User: My target is a polyketide cyclase from Roseateles, possibly just one domain, and my binder is a nanobody.

Target sequence: MNHHISESTVPDAGHVAVIERYLDRLEASDVEGIVALFTEDAQVVSPFLGGMSPRPFFEKVRDASGQSRIEVLDILLSARGGSRAMAYFVYHWQLRDGTEVRFDCVDVFDFNEQGRIQRMTIVYDTHPVRALVGDKYA

Starting nanobody: DVQLVESGGGLVQPGGSLRLSCAASESIFRIYSMAWYRQGPGEQRELVAVIYSNGRTSYADSVKGRFTISRDNAKNMVYLLMSNLRPEDTAVYYCNRLDGRPWGQGTQVTVSS

In silico complex, binder last:
Amino acid sequence: MNHHISESTVPDAGHVAVIERYLDRLEASDVEGIVALFTEDAQVVSPFLGGMSPRPFFEKVRDASGQSRIEVLDILLSARGGSRAMAYFVYHWQLRDGTEVRFDCVDVFDFNEQGRIQRMTIVYDTHPVRALVGDKYA
Amino acid sequence: DVQLVESGGGLVQPGGSLRLSCAASESIFRIYSMAWYRQGPGEQRELVAVIYSNGRTSYADSVKGRFTISRDNAKNMVYLLMSNLRPEDTAVYYCNRLDGRPWGQGTQVTVSS
Repeated sequence: MNHHISESTVPDAGHVAVIERYLDRLEASDVEGIVALFTEDAQVVSPFLGGMSPRPFFEKVRDASGQSRIEVLDILLSARGGSRAMAYFVYHWQLRDGTEVRFDCVDVFDFNEQGRIQRMTIVYDTHPVRALVGDKYA
Repeated sequence: DVQLVESGGGLVQPGGSLRLSCAASESIFRIYSMAWYRQGPGEQRELVAVIYSNGRTSYADSVKGRFTISRDNAKNMVYLLMSNLRPEDTAVYYCNRLDGRPWGQGTQVTVSS
């Protein structure tokens, strides 16, 4: 340990706060509130829909959804520090027709210097979801 | 709307201890991390301590080892135990979710030399 190590205040609290607002607003289907967390040029990358701007992506989610619930398992920070964090949660997704799907999800968030979400990558096992959702999107 | 009520402040001598309490609405606790902030005379509000939704805690360097944040989820309460208080800890203390709005009334802590 030959270098001065900078003491920090409460690190990464800002990123955690944004992620918690995202999860709360996602559960509430608050598309406007969700979009407000993203930059104007942001991308959402998902297994079903690929890369999209946040507004059309979350409008599709809202339009496909009934009542959903989120169970937060953890919020994870990058071991490198900097602009990346992750939410690990169980998504209890109810489709518009009442069908319920439960899956573990990891959202990877990349933030800009102002703490807004510039990219969100959604990771989950699509196999059980494709069997239930394909008829609704096709 | 979120309701936040801080209490437990008072006048204390340097080296003393106080325990602050914060009652928060139940709708906060399932998802949100909670935090204590403080604002000294003529200063901007600063983050002092965080208790994350997974139970992990983090502290500003100025209070590490002296302050302890904790949470009672059954009672929807957040606490700040302050030990070895110094005159520079004099401030109005507020609780909130991380970067939340609006603010409560706060509770005054005065450490007189």

Where is the site?

Reply: It covers a helical face of the target, including Glu20, Arg21, Asp24 and Glu27, plus nearby strand and N-terminal loop residues. The nanobody's CDR1 lies against the helix's acidic side chains. Numbering is sequential along each chain. All structures and outcomes here come from computation, with nothing measured.

User: Is the nanobody predicted to bind more tightly with leucine in place of Ile31, Tyr32 and Asp99?

Reply: No, less tightly. Originally, Ile31 and Tyr32 both rest on the target's Glu20 and Asp24, and Tyr32 hydrogen-bonds to Asp24. Leucine cannot make that side-chain bond, but the variant has no reliable pose, so the cause is uncertain.

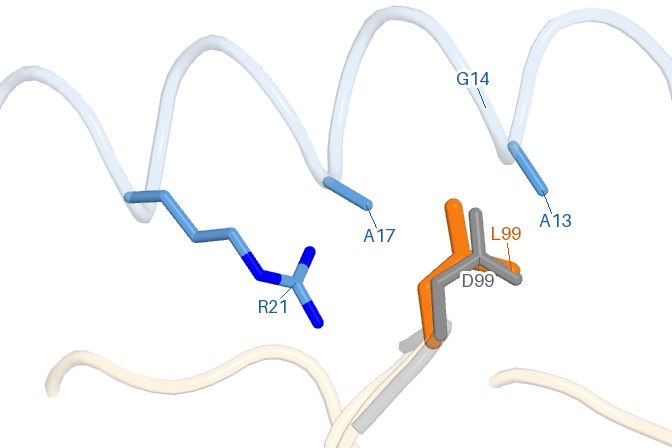
Leucine in place of Asp99, overlaid on the earlier pose near Ala17 and Arg21, with the old side chain gray, the new orange and target residues blue. Throughout, dashed lines are the polar contacts of just the one model drawn; some don't hold up in repeat predictions, and the text doesn't count them.

User: Is predicted binding better or worse with threonine in place of Ser53, leucine in place of Asp99 and glutamate in place of Arg101?

Reply: Worse, so the start remains the working design. Ser53 only grazes the target, Arg101 makes no lasting contact, and Asp99 sits against the target's Ala17. With the variant's placement uncertain, contacts don't explain the drop.

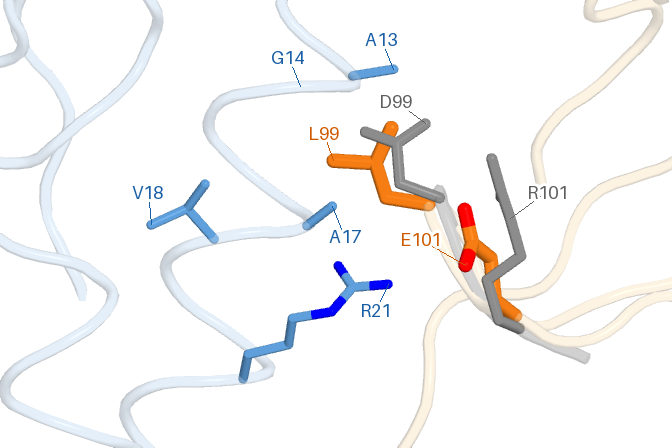
Leucine 99 and glutamate 101 overlaid on the earlier pose, with target Ala17 and Arg21.

User: Is modelled binding preserved, improved or reduced with serine in place of Phe29 and leucine in place of Ile31 and Tyr32?

Reply: Improved, and this becomes the working design. Ser29 hydrogen-bonds to the target's Asp24, whereas Phe29 had no stable contact. Leu31 lies against the target's Asp24 and Glu27, and Leu32 against Glu20 and Arg21. The nanobody's Asn54 loses its bond to target Asp74. Serine may take over tyrosine's lost bond to Asp24, though no replacement is isolated.

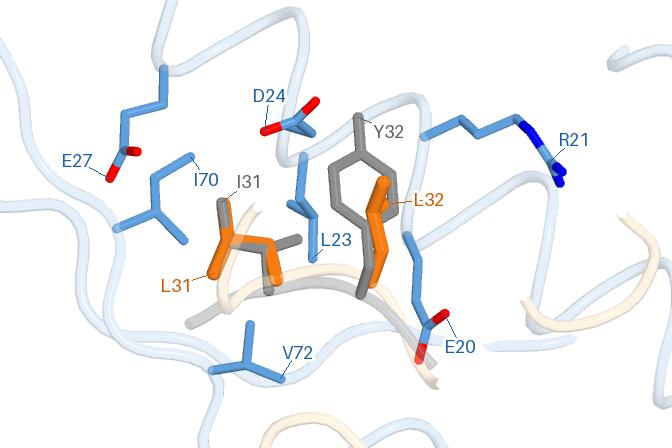
Leucines 31 and 32, with target Glu20, Arg21, Asp24 and Glu27.

User: Do threonine in place of Ser29 and glutamine in place of Leu32 tighten predicted binding?

Reply: No, it is far weaker, with no dependable pose. Threonine's extra methyl might disturb the bond to the target's Asp24, or polar glutamine might fit less well against the carbon stems of Glu20 and Arg21.

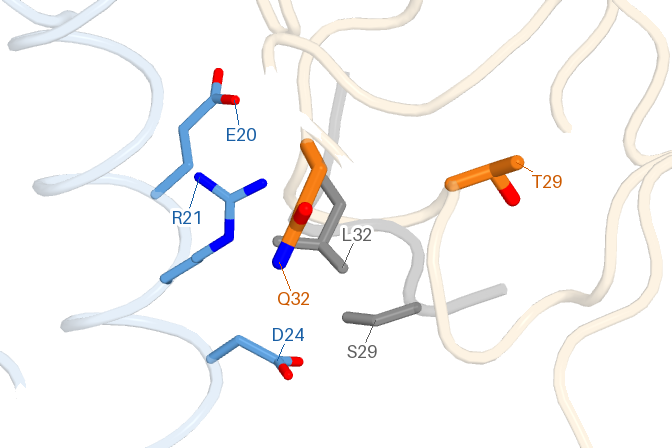
Glutamine 32 and threonine 29, with target Glu20, Arg21 and Asp24.

User: Should I expect better or worse binding with isoleucine in place of Arg30 and tryptophan in place of Asp99?

Reply: Much worse, as modelled. Arg30 forms a salt bridge with the target's Glu27 and a hydrogen bond to its Ile70 backbone. Isoleucine's side chain can do neither, a plausible cost, although the variant cannot be placed reliably.

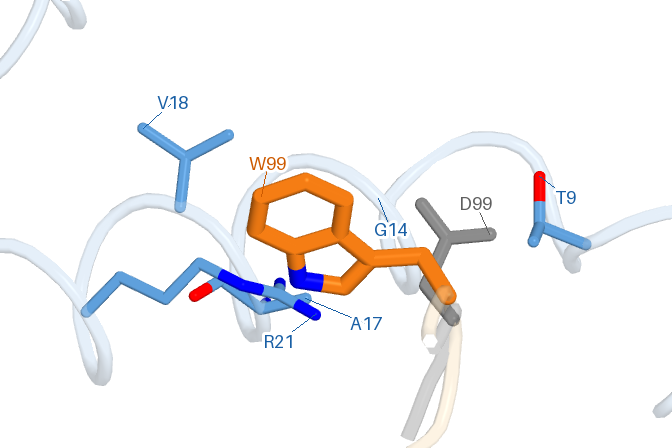
Tryptophan in place of Asp99, overlaid on the earlier pose near target Ala17 and Arg21.

User: What happens to predicted binding with isoleucine in place of Leu31, proline in place of Ser33 and leucine in place of Ser58?

Reply: It falls sharply, and no clear pose emerges. Ser33 hydrogen-bonds to the target's Glu20 through both backbone and side chain. Proline lacks an amide hydrogen and a hydroxyl, making it the likeliest culprit.

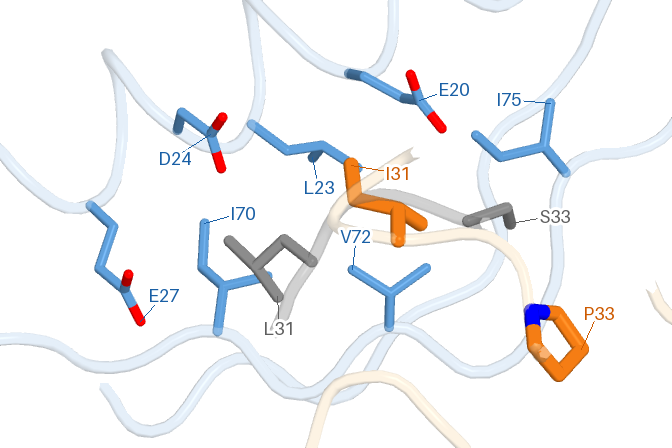
Isoleucine 31 and proline 33, with target Glu20, Asp24 and Glu27.

User: Is the predicted grip tighter with arginine in place of Ser29, histidine in place of Arg30 and tyrosine in place of Asp99?

Reply: No, much looser. Ser29's bond to the target's Asp24 and Arg30's bridge to Glu27 are both at stake. Histidine is shorter and mostly neutral, so probably a poor substitute, but the pose is too uncertain to tell.

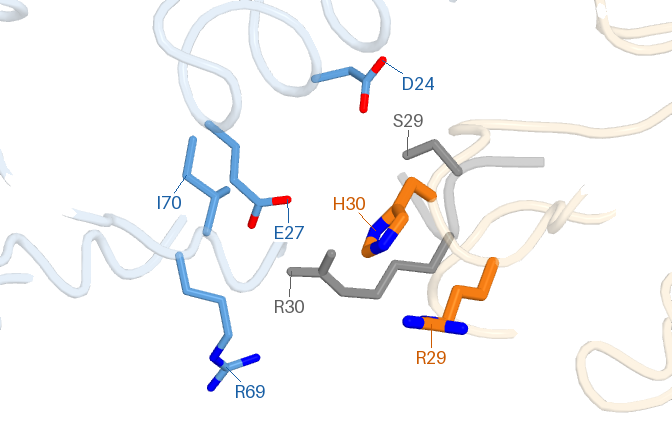
Histidine 30 and arginine 29 overlaid on the earlier pose, with target Asp24 and Glu27.

User: Is the prediction better or worse with tyrosine in place of Arg30, aspartate in place of Thr57 and tryptophan in place of Leu98?

Reply: Far worse, without a settled pose. Tyrosine offers no charge for the target's Glu27, and tryptophan may be too bulky where Leu98 meets target Val16. Thr57 has no regular contact to lose.

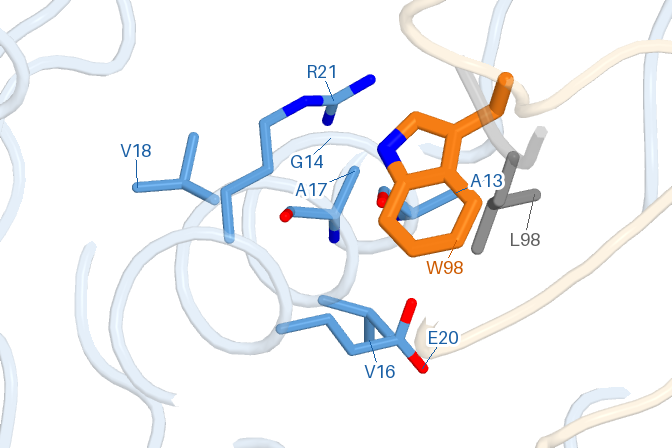
Tryptophan in place of Leu98, overlaid on the earlier pose near target Val16, Ala17 and Arg21.

User: Is computed binding preserved, improved or reduced with alanine in place of Val50 and Ser53, and phenylalanine in place of Asp99?

Reply: Greatly reduced. Val50 and Ser53 make little contact, while Asp99 bonds to the target's Arg21 through its backbone. An aromatic ring might unsettle that, but no trustworthy pose shows it.

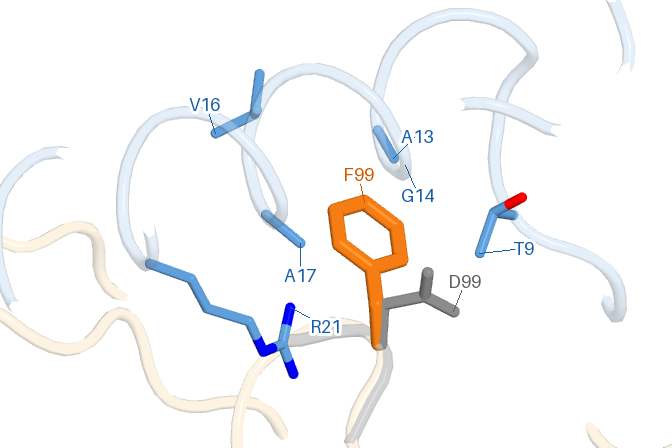
Phenylalanine in place of Asp99, overlaid on the earlier pose near target Ala17 and Arg21.

User: Is binding expected to tighten with asparagine in place of Ser53 and Asp99, and aspartate in place of Ser58?

Reply: No, it is predicted to weaken greatly, with placement unresolved. The serines make little or no contact, and asparagine could keep the backbone bond to target Arg21, so contacts leave this unexplained.

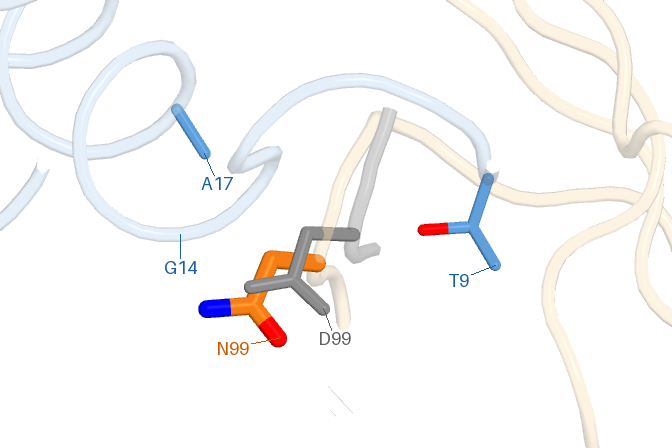
Asparagine in place of Asp99, with target Thr9, Gly14 and Ala17.

User: Does modelled binding get better or worse with arginine in place of Leu32 and histidine in place of Ser33?

Reply: Much worse. Arg32 forms a salt bridge with the target's Glu20, and His33 hydrogen-bonds to it, but Ser33's backbone bond is gone and the nanobody sits differently. Matching the charge apparently doesn't make up for the altered fit.

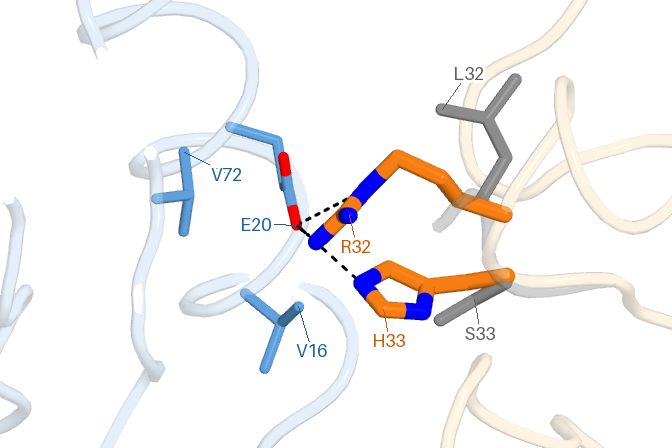
Arginine 32 and histidine 33 with target Val16, Glu20 and Val72, the old binder overlaid on the new pose.

User: How does predicted binding respond to tryptophan in place of Leu31, glycine in place of Tyr52 and histidine in place of Arg56?

Reply: It drops steeply, leaving no credible pose. Tryptophan may crowd Leu31's spot against the target's Asp24 and Glu27. Tyr52 and Arg56 only brush the target, though glycine could loosen CDR2.

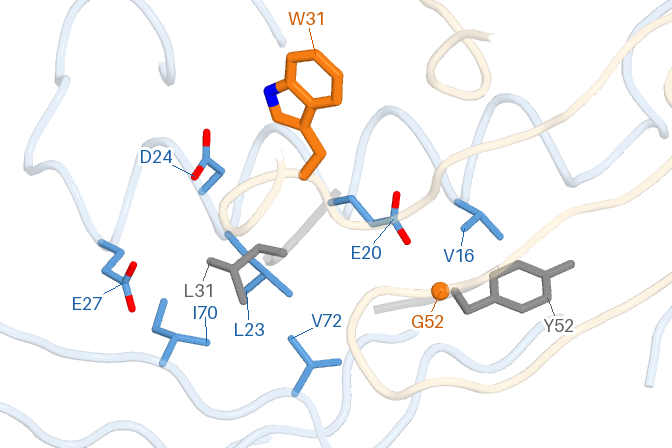
Tryptophan 31 and glycine 52 overlaid on the earlier pose, with target Val16, Asp24 and Glu27.

User: Is predicted binding tighter with alanine in place of Ser53 and Ser58?

Reply: Yes, tighter, and both are carried forward. Ala53 loses serine's faint contacts and Ala58 just grazes the target's Thr9, but the pose shifts. The nanobody's Leu47 and Val50 now meet target Thr9 and Val10, and its Asn54 hydrogen-bonds to the backbone of target Leu73. The benefit therefore looks indirect.

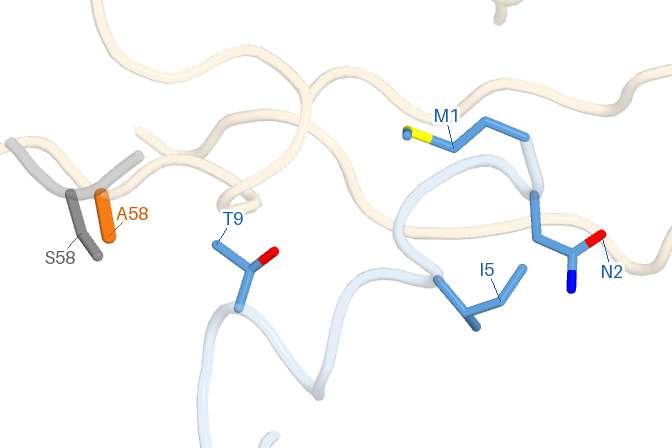
Alanine in place of Ser58, with target Ile5 and Thr9.

User: Is predicted binding better or worse with tryptophan in place of Met34, leucine in place of Asp99 and glutamate in place of Arg101?

Reply: Worse. Leu99 rests on the target's Ala13, which Asp99 only skims, but the nanobody's Leu47 and Ala60 lose their hold on target Thr9. Positions 34 and 101 make no consistent contact before or after.

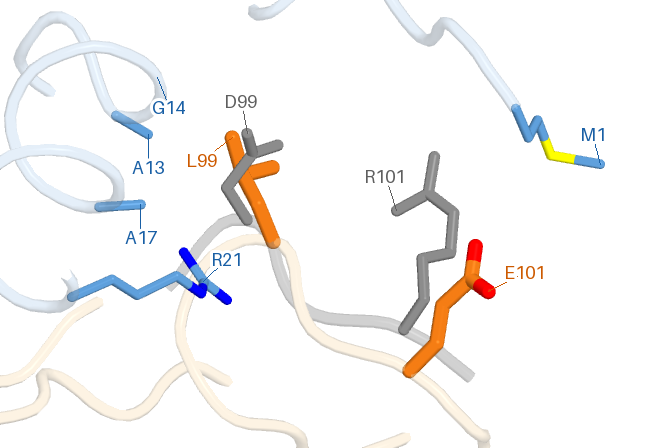
Leucine 99 and glutamate 101, with target Ala13, Ala17 and Arg21.

User: Is modelled binding preserved, improved or reduced with tryptophan in place of Met34, serine in place of Arg56 and leucine in place of Asp99?

Reply: Strongly reduced. Leu99 covers the target's Ala13, Gly14 and Ala17, but Arg56's salt bridge to target Asp74, present in the shifted pose, disappears. So do the contacts gained by Leu47, Val50 and Asn54.

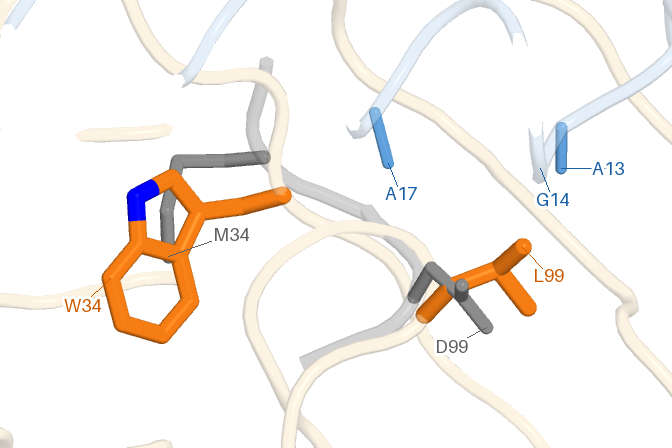
Leucine 99 and tryptophan 34, with target Ala13, Gly14 and Ala17.

User: Is binding predicted to be tighter with serine in place of Arg56, leucine in place of Asp99 and glutamate in place of Arg101?

Reply: Yes, tighter, making this the working design. Leu99 nestles against the target's His3, Ile5, Ala13 and Ala17, with a backbone bond to Arg21. The nanobody's Arg45 and Leu47 gain backbone bonds to target His4. These gains apparently outweigh losing the Asp74 bridge and Ala60's bond to target Thr9. Glu101 has no lasting contact. The previous two variants both carried Trp34, which may distort the nanobody from within, though it is never tested alone.

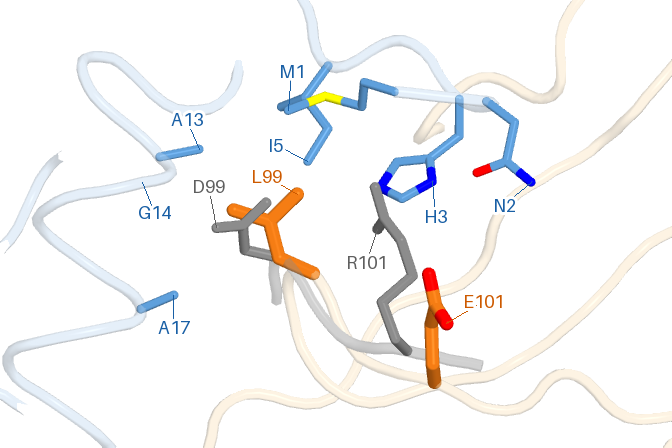
Leucine 99 and glutamate 101, with target His3, Ile5, Ala13 and Ala17.

User: Which design is best overall, and what does this target want?

Reply: That last variant, which has a confidently modelled interface and is predicted to bind far better than the start. It carries Ser29, Leu31, Leu32, Ala53, Ser56, Ala58, Leu99 and Glu101.

Final sequence: DVQLVESGGGLVQPGGSLRLSCAASESISRLLSMAWYRQGPGEQRELVAVIYANGSTAYADSVKGRFTISRDNAKNMVYLLMSNLRPEDTAVYYCNRLLGEPWGQGTQVTVSS

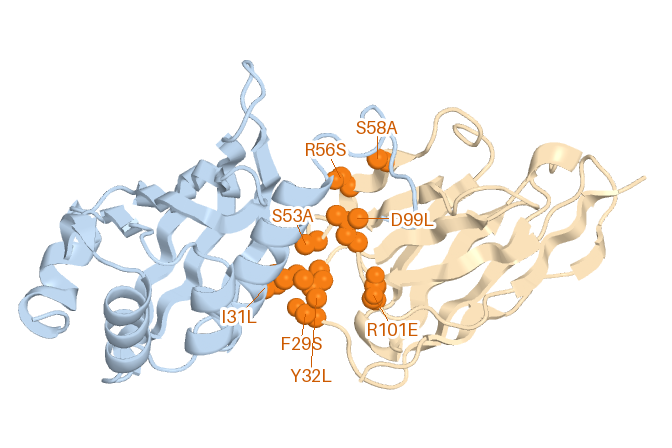
The final complex, target pale blue and nanobody pale orange, with side chains that differ from the start as orange spheres.

The predictions favor a CDR1 with small hydroxyl side chains at 29 and 33 for the target's Asp24 and Glu20, arginine at 30 for Glu27, and leucines at 31 and 32 along the helix. In CDR2, they favor alanines at 53 and 58, with Asn54 bonding to the target's strand.

In CDR3, they favor leucines at 98 and 99 over the target's nonpolar Ala13, Val16 and Ala17, with backbone bonds to Arg21. Leu99 appears to depend on context, succeeding only when the nanobody's framework also engages the target's His3 to Ile5 through Tyr37, Arg45, Leu47 and Trp103.

The predictions argue against replacing Arg30 or Ser33, against tryptophan at 31, 34 or 98, and against aromatic rings at 99. Since replacements always came in groups, each of these preferences remains an inference.